The target is the gamma-glutamylcyclotransferase AIG2-like domain-containing protein from Hymenobacter, possibly just one domain of it: MLGHLQFRALSPDEQTAYVFIYGTYLAQRYELEYGINLYHLDTFFCEVWVCQVQSEVVRLRSFTSRQPLLPYAALVRLPAL

The starting binder is a nanobody, numbered sequentially along its chain: QVQLVESGGGLVRPGGSLRLSCAASGSTLRFYVFGWYRQAPGKQRELVARILGESIIDYADSVKGRFTISRDNAKNAVYLQMNSLKPEDTAVYYCNARDVRRALDDYWGQGTQVTVSS

Computed backbone of the complex, before any changes:
């Protein structure tokens, strides 16, 4: 498994592929026209933002802090890092 | 739309080598995760090798050190070099591609037979 810094050195397409192959899906949330899927990747988390109109991945947001998890805490139990 | 065509299968003796090719047409290959899978009679299809981008490669434990996956985006091609072949490697080999930007649609080739036998 890659560490967070090694993961962030990947291209956006490689990051997306890595998350889908090695990530553990945890939760989903929505903002406007985006579906946002949360994945756990051993030592960090990653959100995959999907435009629901075009069904395309448009953004990844990876993090180790707990603040970005707050929108999910009311919905599911989340693993510790 | 992506179409995948495998080639390079055949009959080979134990210890021999084969090189499988997967030619892709339609879309550019740079957005796809590529894999080689195999299915022996009476068994489930299993992953043999997968390549993500240029550097993230997985092999099944049974083929590590003997098989090498590679890609050539300029030629829209993916390869599987199979060395030190064993009778247990006998199967139909399938190329698989995934479009990571468009909701992970899977594409499969028709398969190519590899037979390792004396």
């Amino acid at each position: 498994m890659l560490g967070h810094l090694q993961f962030r050195a990947l291209s956006p397409d490689e990051q997306t592929a890595y998350v889908f192959i090695y990530g553990t899906y945890l939760a989903q949330r929505y903002e406007l026209e985006y579906g946002i899927n949360l994945y756990h990747l051993d030592t960090f988390f990653c959100e995959v933002w999907v435009c629901q109109v075009q069904s395309e991945v448009v953004r990844l947001r990876s993090f180790t802090s707990r603040q970005p998890l707050l929108p999910y805490a009311a919905l599911v139990r989340l693993p510790a890092l | 739309q992506v179409q995948l065509v495998e080639s390079g299968g055949g009959l080979v003796r134990p210890g021999g080598s084969l090189r499988l090719s997967c030619a892709a047409s339609g879309s550019t290959l740079r957005f796809y995760v590529f894999g080689w899978y195999r299915q022996a009679p009476g068994k489930q299809r299993e992953l043999v090798a997968r390549i993500l981008g240029e550097s993230i490669i997985d092999y099944a434990d049974s083929v590590k050190g003997r098989f090498t996956i590679s890609r050539d985006n300029a030629k829209n091609a993916v390869y599987l070099q199979m060395n030190s072949l064993k009778p247990e490697d006998t199967a139909v080999y399938y190329c698989n591609a995934r479009d990571v930007r468009r909701a992970l649609d899977d594409y499969w080739g028709q398969g190519t037979q590899v037979t390792v036998s004396s």

The target site comprises helical residues Asp13, Glu14, Thr16, Ala17, Tyr18, Phe20, Ile21 and Tyr22, and strand residues Val50, Ser55, Glu56 and Val57. All structures and binding effects here are computed estimates, still needing experimental confirmation. Edits always change the binder, and each design is built on and compared with the best so far, the incumbent.

R101Y+L104W puts aromatics into CDR3. The starting binder has no reliable pose, so the old residues' contacts are unknown. Is predicted binding weaker or stronger? Weaker. The pose remains uncertain, leaving no contacts to explain the decline.

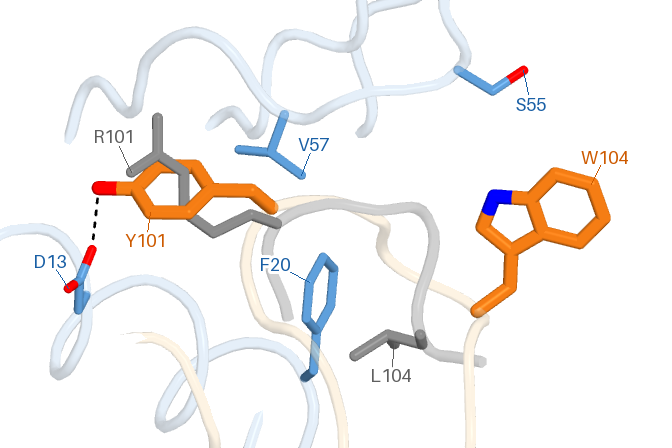
R101Y+L104W beside target Asp13, Phe20, Ser55 and Val57, with old side chains gray, new ones orange and target residues blue. Each close-up shows one of several predicted models, with close polar atoms joined by dashes; the text counts only contacts that most of the models share.

R50P+S55P replaces two CDR2 residues, also without known partners. Does it improve predicted recognition? No, recognition worsens. Again no dependable pose emerges. Proline restricts the backbone and removes its hydrogen-bond donor, which may distort CDR2.

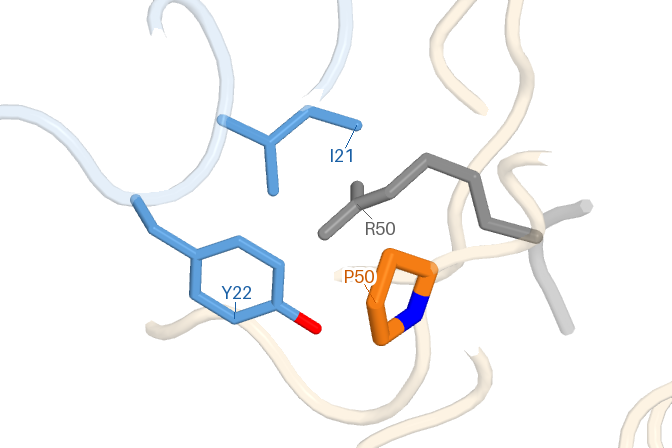
R50P beside target Ile21 and Tyr22.

L52F+D99N enlarges a CDR2 side chain and neutralizes a CDR3 charge, neither with established contacts. Can it be regarded as beneficial for modelled engagement? Yes, greatly, and it becomes the incumbent. A defined pose appears, with Phe52 lying against target Asp13, Glu14 and Ala17, and Asn99 grazing target Phe20. The ring plausibly covers the helix surface left open by the small alanine, though either edit could contribute.

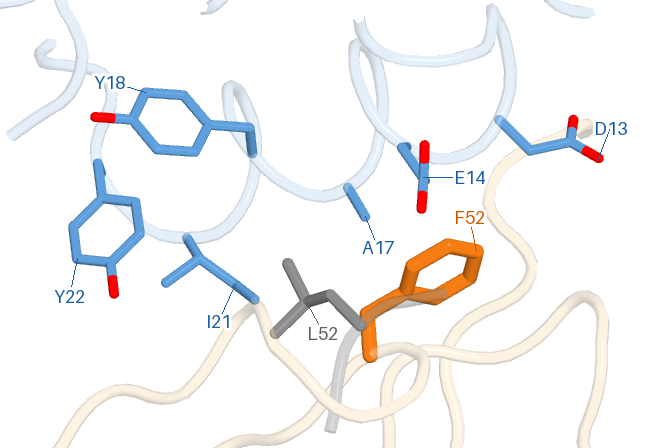
L52F beside target Asp13, Glu14, Ala17, Tyr18, Ile21 and Tyr22.

F31S+A103L alters CDR1's Phe31, which brushes target Asp13, and CDR3's Ala103, which shares a backbone hydrogen bond with target Ser55. Where does its predicted binding stand against the incumbent's? Ahead, so both edits carry forward. Ser31 hydrogen-bonds to Asp13, while Leu103 keeps the backbone bond and nestles against target Phe20, Val50, Ser55 and Val57. Binder Ile56 and Leu104 gain contacts as binder Asp58, Arg98 and Arg102 lose some. Filling a largely hydrophobic patch and partnering a carboxylate could both help.

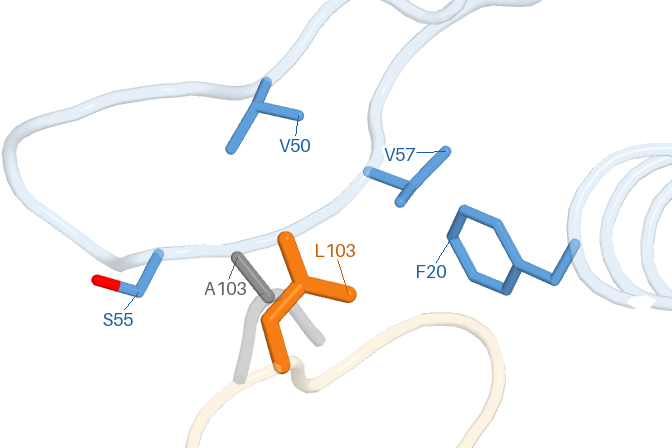
A103L beside target Phe20, Val50, Ser55 and Val57.

R30G+R102N changes CDR1's Arg30, which has no lasting target contact, and CDR3's Arg102, which rests on target Glu56. What would you expect it to do to binding? Probably nothing, and the incumbent stays. Gly30 remains uninvolved, and Asn102 hydrogen-bonds to the backbone of target Gln54. Binder Val100 reaches target Phe20, but Ser31 loses its bond to target Asp13 and Leu103 its packing on target Ser55. Gains and losses may cancel.

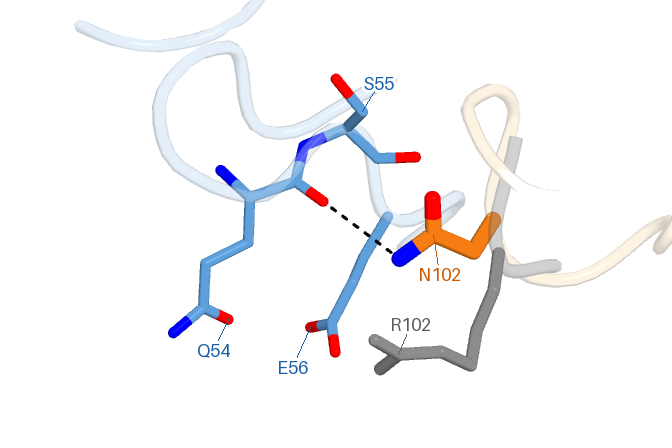
R102N beside target Gln54, Ser55 and Glu56.

F52L restores leucine where Phe52 covers target Asp13, Glu14 and Ala17. Is the binder predicted to be weaker or stronger? Weaker. Leucine touches the same residues, yet binder Val33, Ile56 and Val100 lose contact with target Ile21, Tyr22 and Ala17, respectively. This isolates a benefit of phenylalanine, whose broad ring seems to help its neighbors settle against the helix.

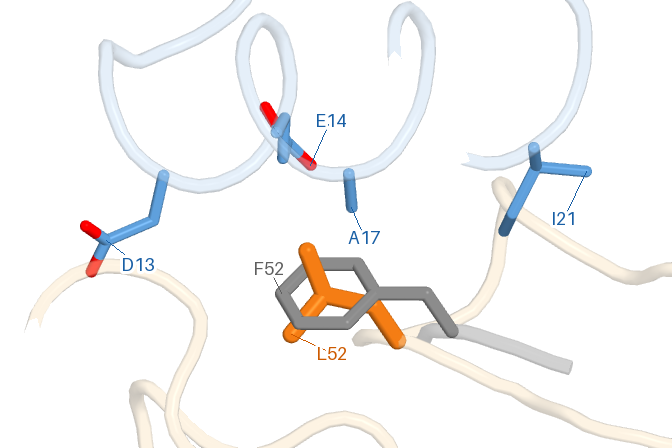
F52L beside target Asp13, Glu14, Ala17 and Ile21.

I56V+V100I shortens CDR2's Ile56, which meets target Glu14, Ile21 and Tyr22, and lengthens CDR3's Val100, which meets target Asp13, Thr16 and Ala17. Does modelled recognition improve? No, it worsens sharply. Val56 retains only Tyr22, while Ile100 keeps valine's partners. Lost reach at 56 is a plausible cause, though crowding at 100 cannot be excluded.

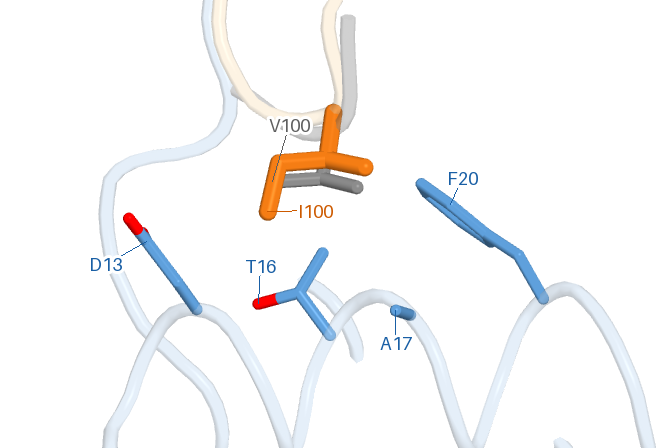
V100I beside target Asp13, Thr16, Ala17 and Phe20.

R101K replaces a CDR3 arginine that forms a salt bridge with target Asp13 and a backbone-to-backbone hydrogen bond with target Val57. Is it beneficial for predicted engagement? No, it is inconsequential and is not kept. Lysine loses the salt bridge but preserves the backbone bond, suggesting that the charge pair adds little.

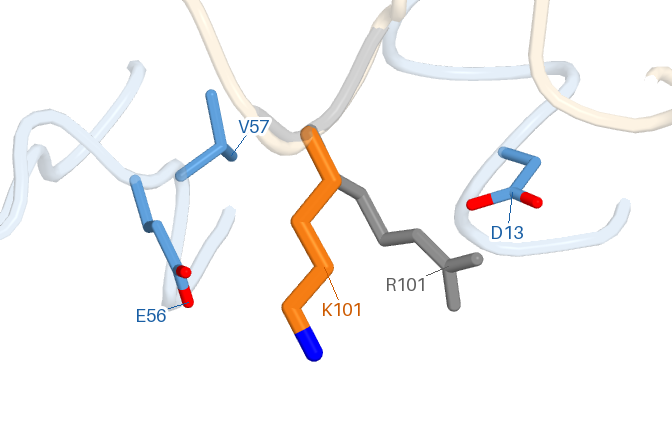
R101K beside target Asp13, Glu56 and Val57.

R102N now comes alone, removing the arginine that leans on target Glu56. Where does this design stand in predicted binding? Level with the incumbent, which stays. Asn102 bonds to the target's Gln54 backbone and touches its Ser55. The shifts at binder Ser31, Val100 and Leu103 recur, so they do not require R30G, and Ser31's hydrogen bond looks replaceable.

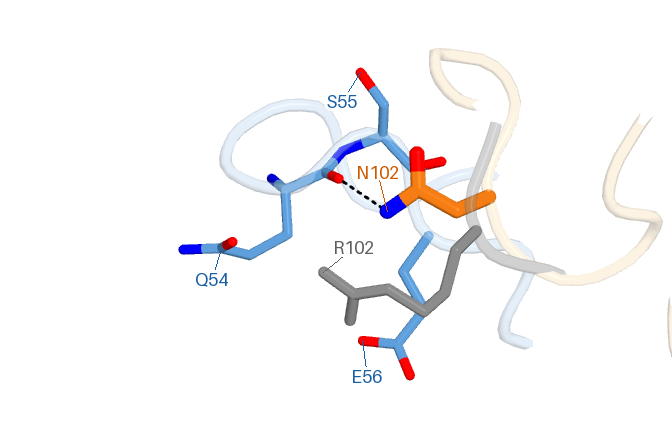
R102N beside target Gln54, Ser55 and Glu56.

F52N+V100H makes two helix-facing residues polar: Phe52, on target Asp13, Glu14 and Ala17, and Val100, on target Asp13, Thr16 and Ala17. What should happen to binding? It probably weakens greatly. The design has no credible pose. Both positions border Ala17, whose methyl group offers polar side chains no hydrogen bond, but the blame cannot be divided.

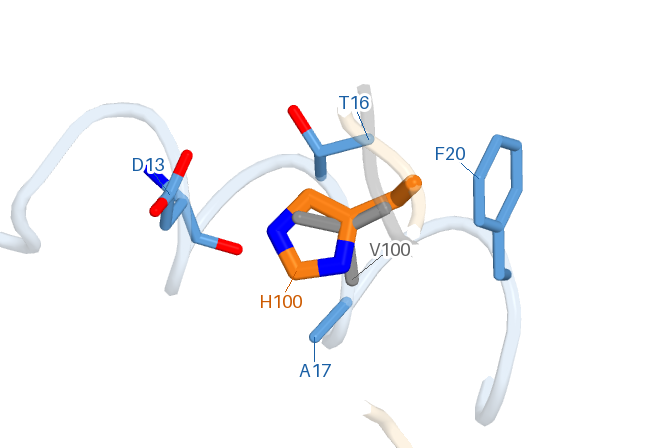
V100H, with the variant laid onto the earlier design's pose, beside target Asp13, Thr16, Ala17 and Phe20.

S55K changes the binder's own Ser55, in CDR2, which just skims target Tyr22. Weaker or stronger in the prediction? Neither, and it is set aside. Lysine only brushes target Glu14, with no salt bridge, so the position appears peripheral.

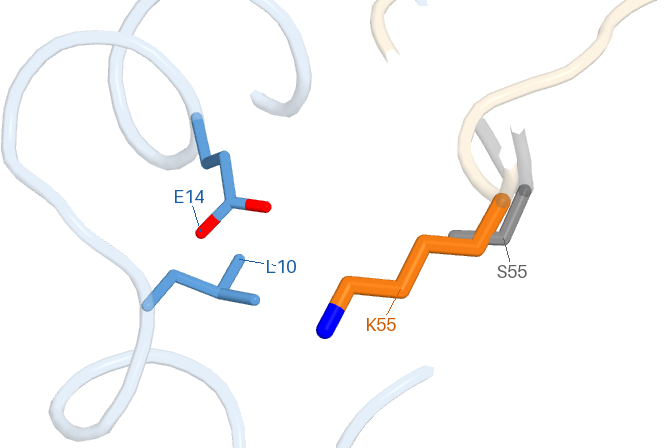
S55K beside target Leu10 and Glu14.

V33I adds a carbon to CDR1's Val33, which sits against target Ala17 and Ile21. Does it confer better predicted recognition? Yes, and it becomes the incumbent. Ile33 keeps both partners and also reaches target Phe20. The longer branch likely fills a hydrophobic gap along this face of the helix.

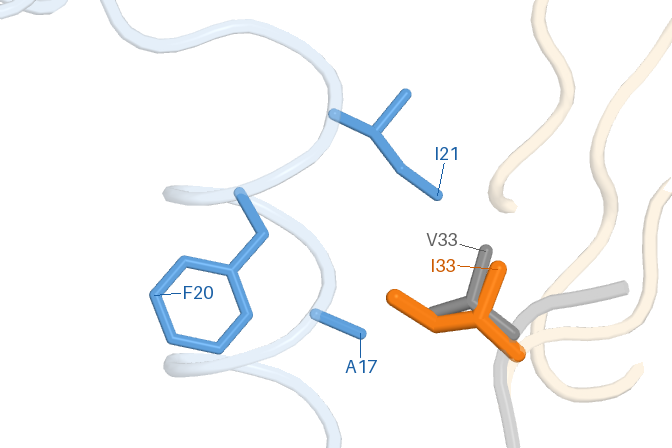
V33I beside target Ala17, Phe20 and Ile21.

R101Y, this time by itself, replaces the arginine that pairs with target Asp13 and bonds to target Val57's backbone. Can it be counted as beneficial in the model? No, it makes no real difference and is dropped. Tyrosine touches both residues, hydrogen-bonds to Asp13's backbone and keeps the Val57 bond. Arginine, lysine and tyrosine all share that last link, which may matter more than the side chain.

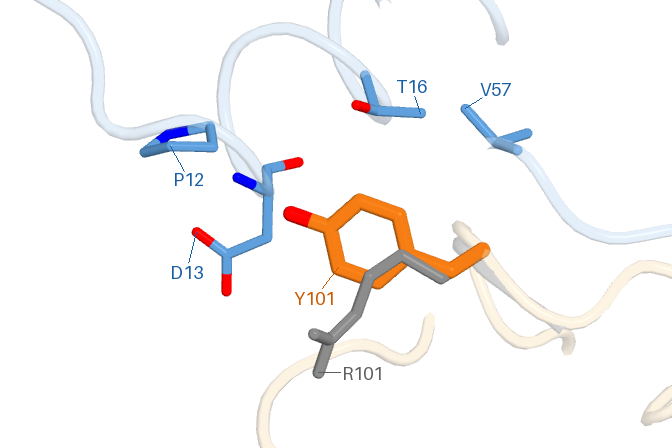
R101Y beside target Pro12, Asp13, Thr16 and Val57.

F52P exchanges the ring lying over target Asp13, Glu14 and Ala17 for proline. Where does predicted binding stand relative to the incumbent's? Far behind. Pro52 touches only target Ile21, binder Ile33 loses target Phe20 and Ile21, and binder Ile56 also loses Ile21. Proline probably lacks the necessary reach and may reshape CDR2.

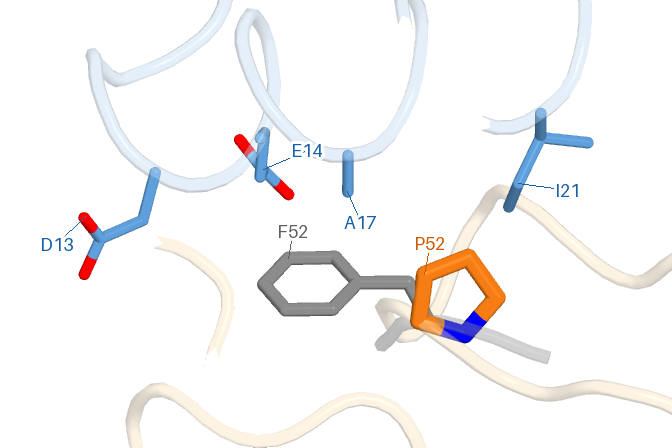
F52P beside target Asp13, Glu14, Ala17 and Ile21.

F52M+R102H changes that same phenylalanine and the arginine resting on target Glu56. What effect on binding would you expect? Probably a weakening. His102 touches and hydrogen-bonds to Glu56, but Met52 holds only target Asp13 and Ala17. Binder Ile33 slips off target Phe20, and binder Ile56 off target Tyr22. The resemblance to F52L suggests that a flexible chain substitutes poorly for the ring, though histidine is not tested separately.

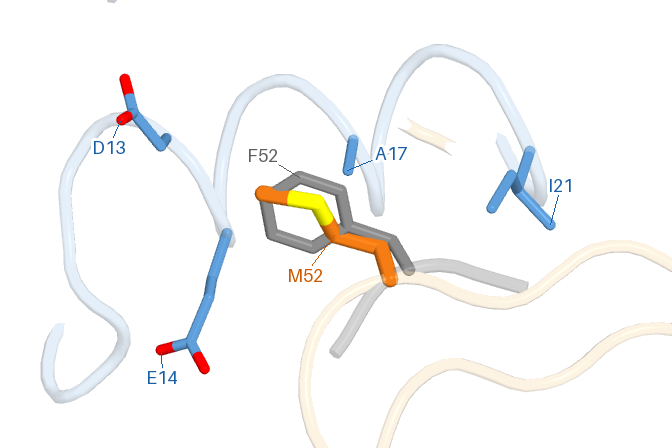
F52M beside target Asp13, Glu14, Ala17 and Ile21.

F52R+I57T alters Phe52, on target Asp13, Glu14 and Ala17, and CDR2's Ile57, whose backbone hydrogen-bonds to target Tyr22. Is computed binding weaker or stronger? Much weaker, with no trustworthy pose. Arginine might seem suited to the two acids, but probably cannot reproduce the ring's packing over Ala17. Threonine may also contribute to the loss.

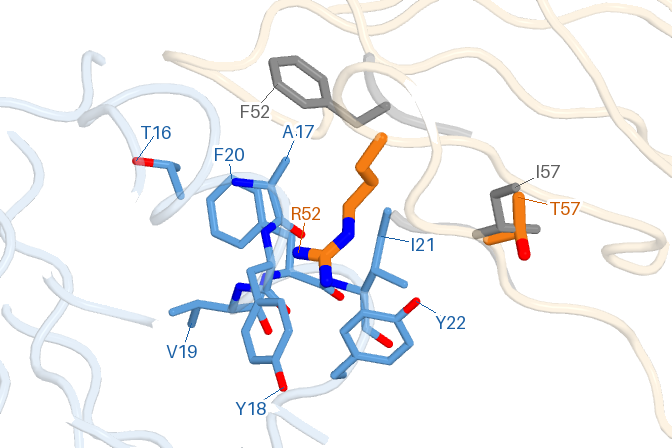
F52R+I57T, with the variant laid onto the earlier design's pose, beside the target stretch from Thr16 to Tyr22.

F52I+R102G puts a branched side chain in place of the helix-covering Phe52 and removes the one touching target Glu56. Does predicted recognition improve? No, it deteriorates greatly, and the pose becomes uncertain. Hydrophobicity alone seems insufficient at 52, as leucine suggests, while glycine could also loosen CDR3.

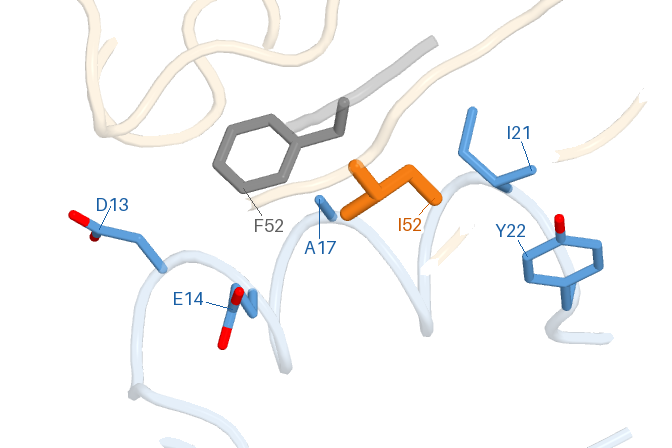
F52I beside target Asp13, Glu14, Ala17, Ile21 and Tyr22.

D58Y replaces Asp58, a CDR2 residue in contact with target Ile21. Is it beneficial for modelled engagement? No, it is inconsequential, so the incumbent stays. Tyrosine touches the same isoleucine and gains no new partner, so its extra surface apparently goes unused.

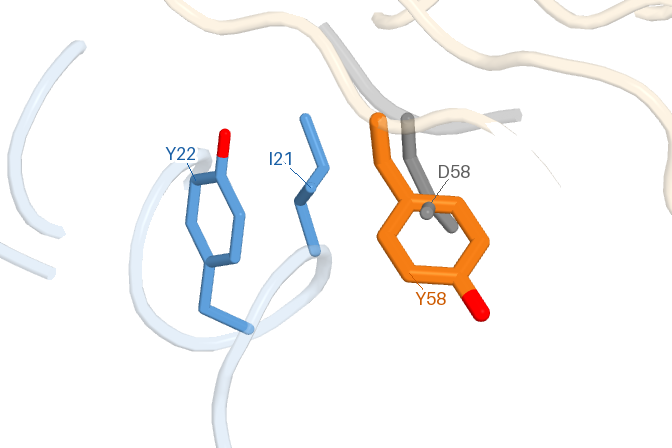
D58Y beside target Ile21 and Tyr22.

The best design overall carries F31S+V33I+L52F+D99N+A103L. It has a confidently modelled interface and is predicted to bind far better than the start: QVQLVESGGGLVRPGGSLRLSCAASGSTLRSYIFGWYRQAPGKQRELVARIFGESIIDYADSVKGRFTISRDNAKNAVYLQMNSLKPEDTAVYYCNARNVRRLLDDYWGQGTQVTVSS

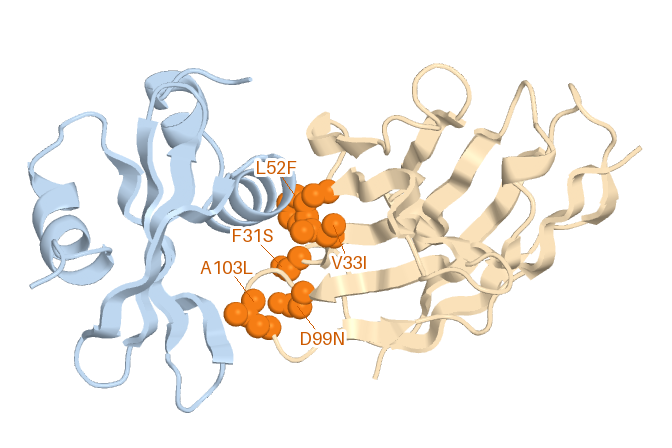
The final complex, with the target pale blue, the binder pale orange and side chains that differ from the start as orange spheres.

The predictions favor close nonpolar packing around the target's Ala17, Phe20 and Ile21. Binder position 52 prefers phenylalanine to every alternative tried, and 33 prefers isoleucine to valine. Both preferences rest on single edits. Binder Ile56, spanning target Glu14, Tyr18, Ile21 and Tyr22, and binder Val100, over target Asp13, Thr16 and Ala17, are best retained, although their evidence comes from paired edits.

On the strand side, the models favor leucine at binder 103, between target Phe20, Val50 and Val57, with backbone bonds from binder 101 and 103 to target Val57 and Ser55. Leu103 arrives together with Ser31, and Asn99 with Phe52, so the separate worth of Leu103, Ser31 and Asn99 remains open. Binder positions 30, 55, 58, 101 and 102 tolerate some substitutions without predicted gain. The changes to avoid are prolines in CDR2, replacing the ring at 52, swapping the side chains at 56 and 100, and trading helix packing for polar or charged groups merely because the target's acids lie nearby.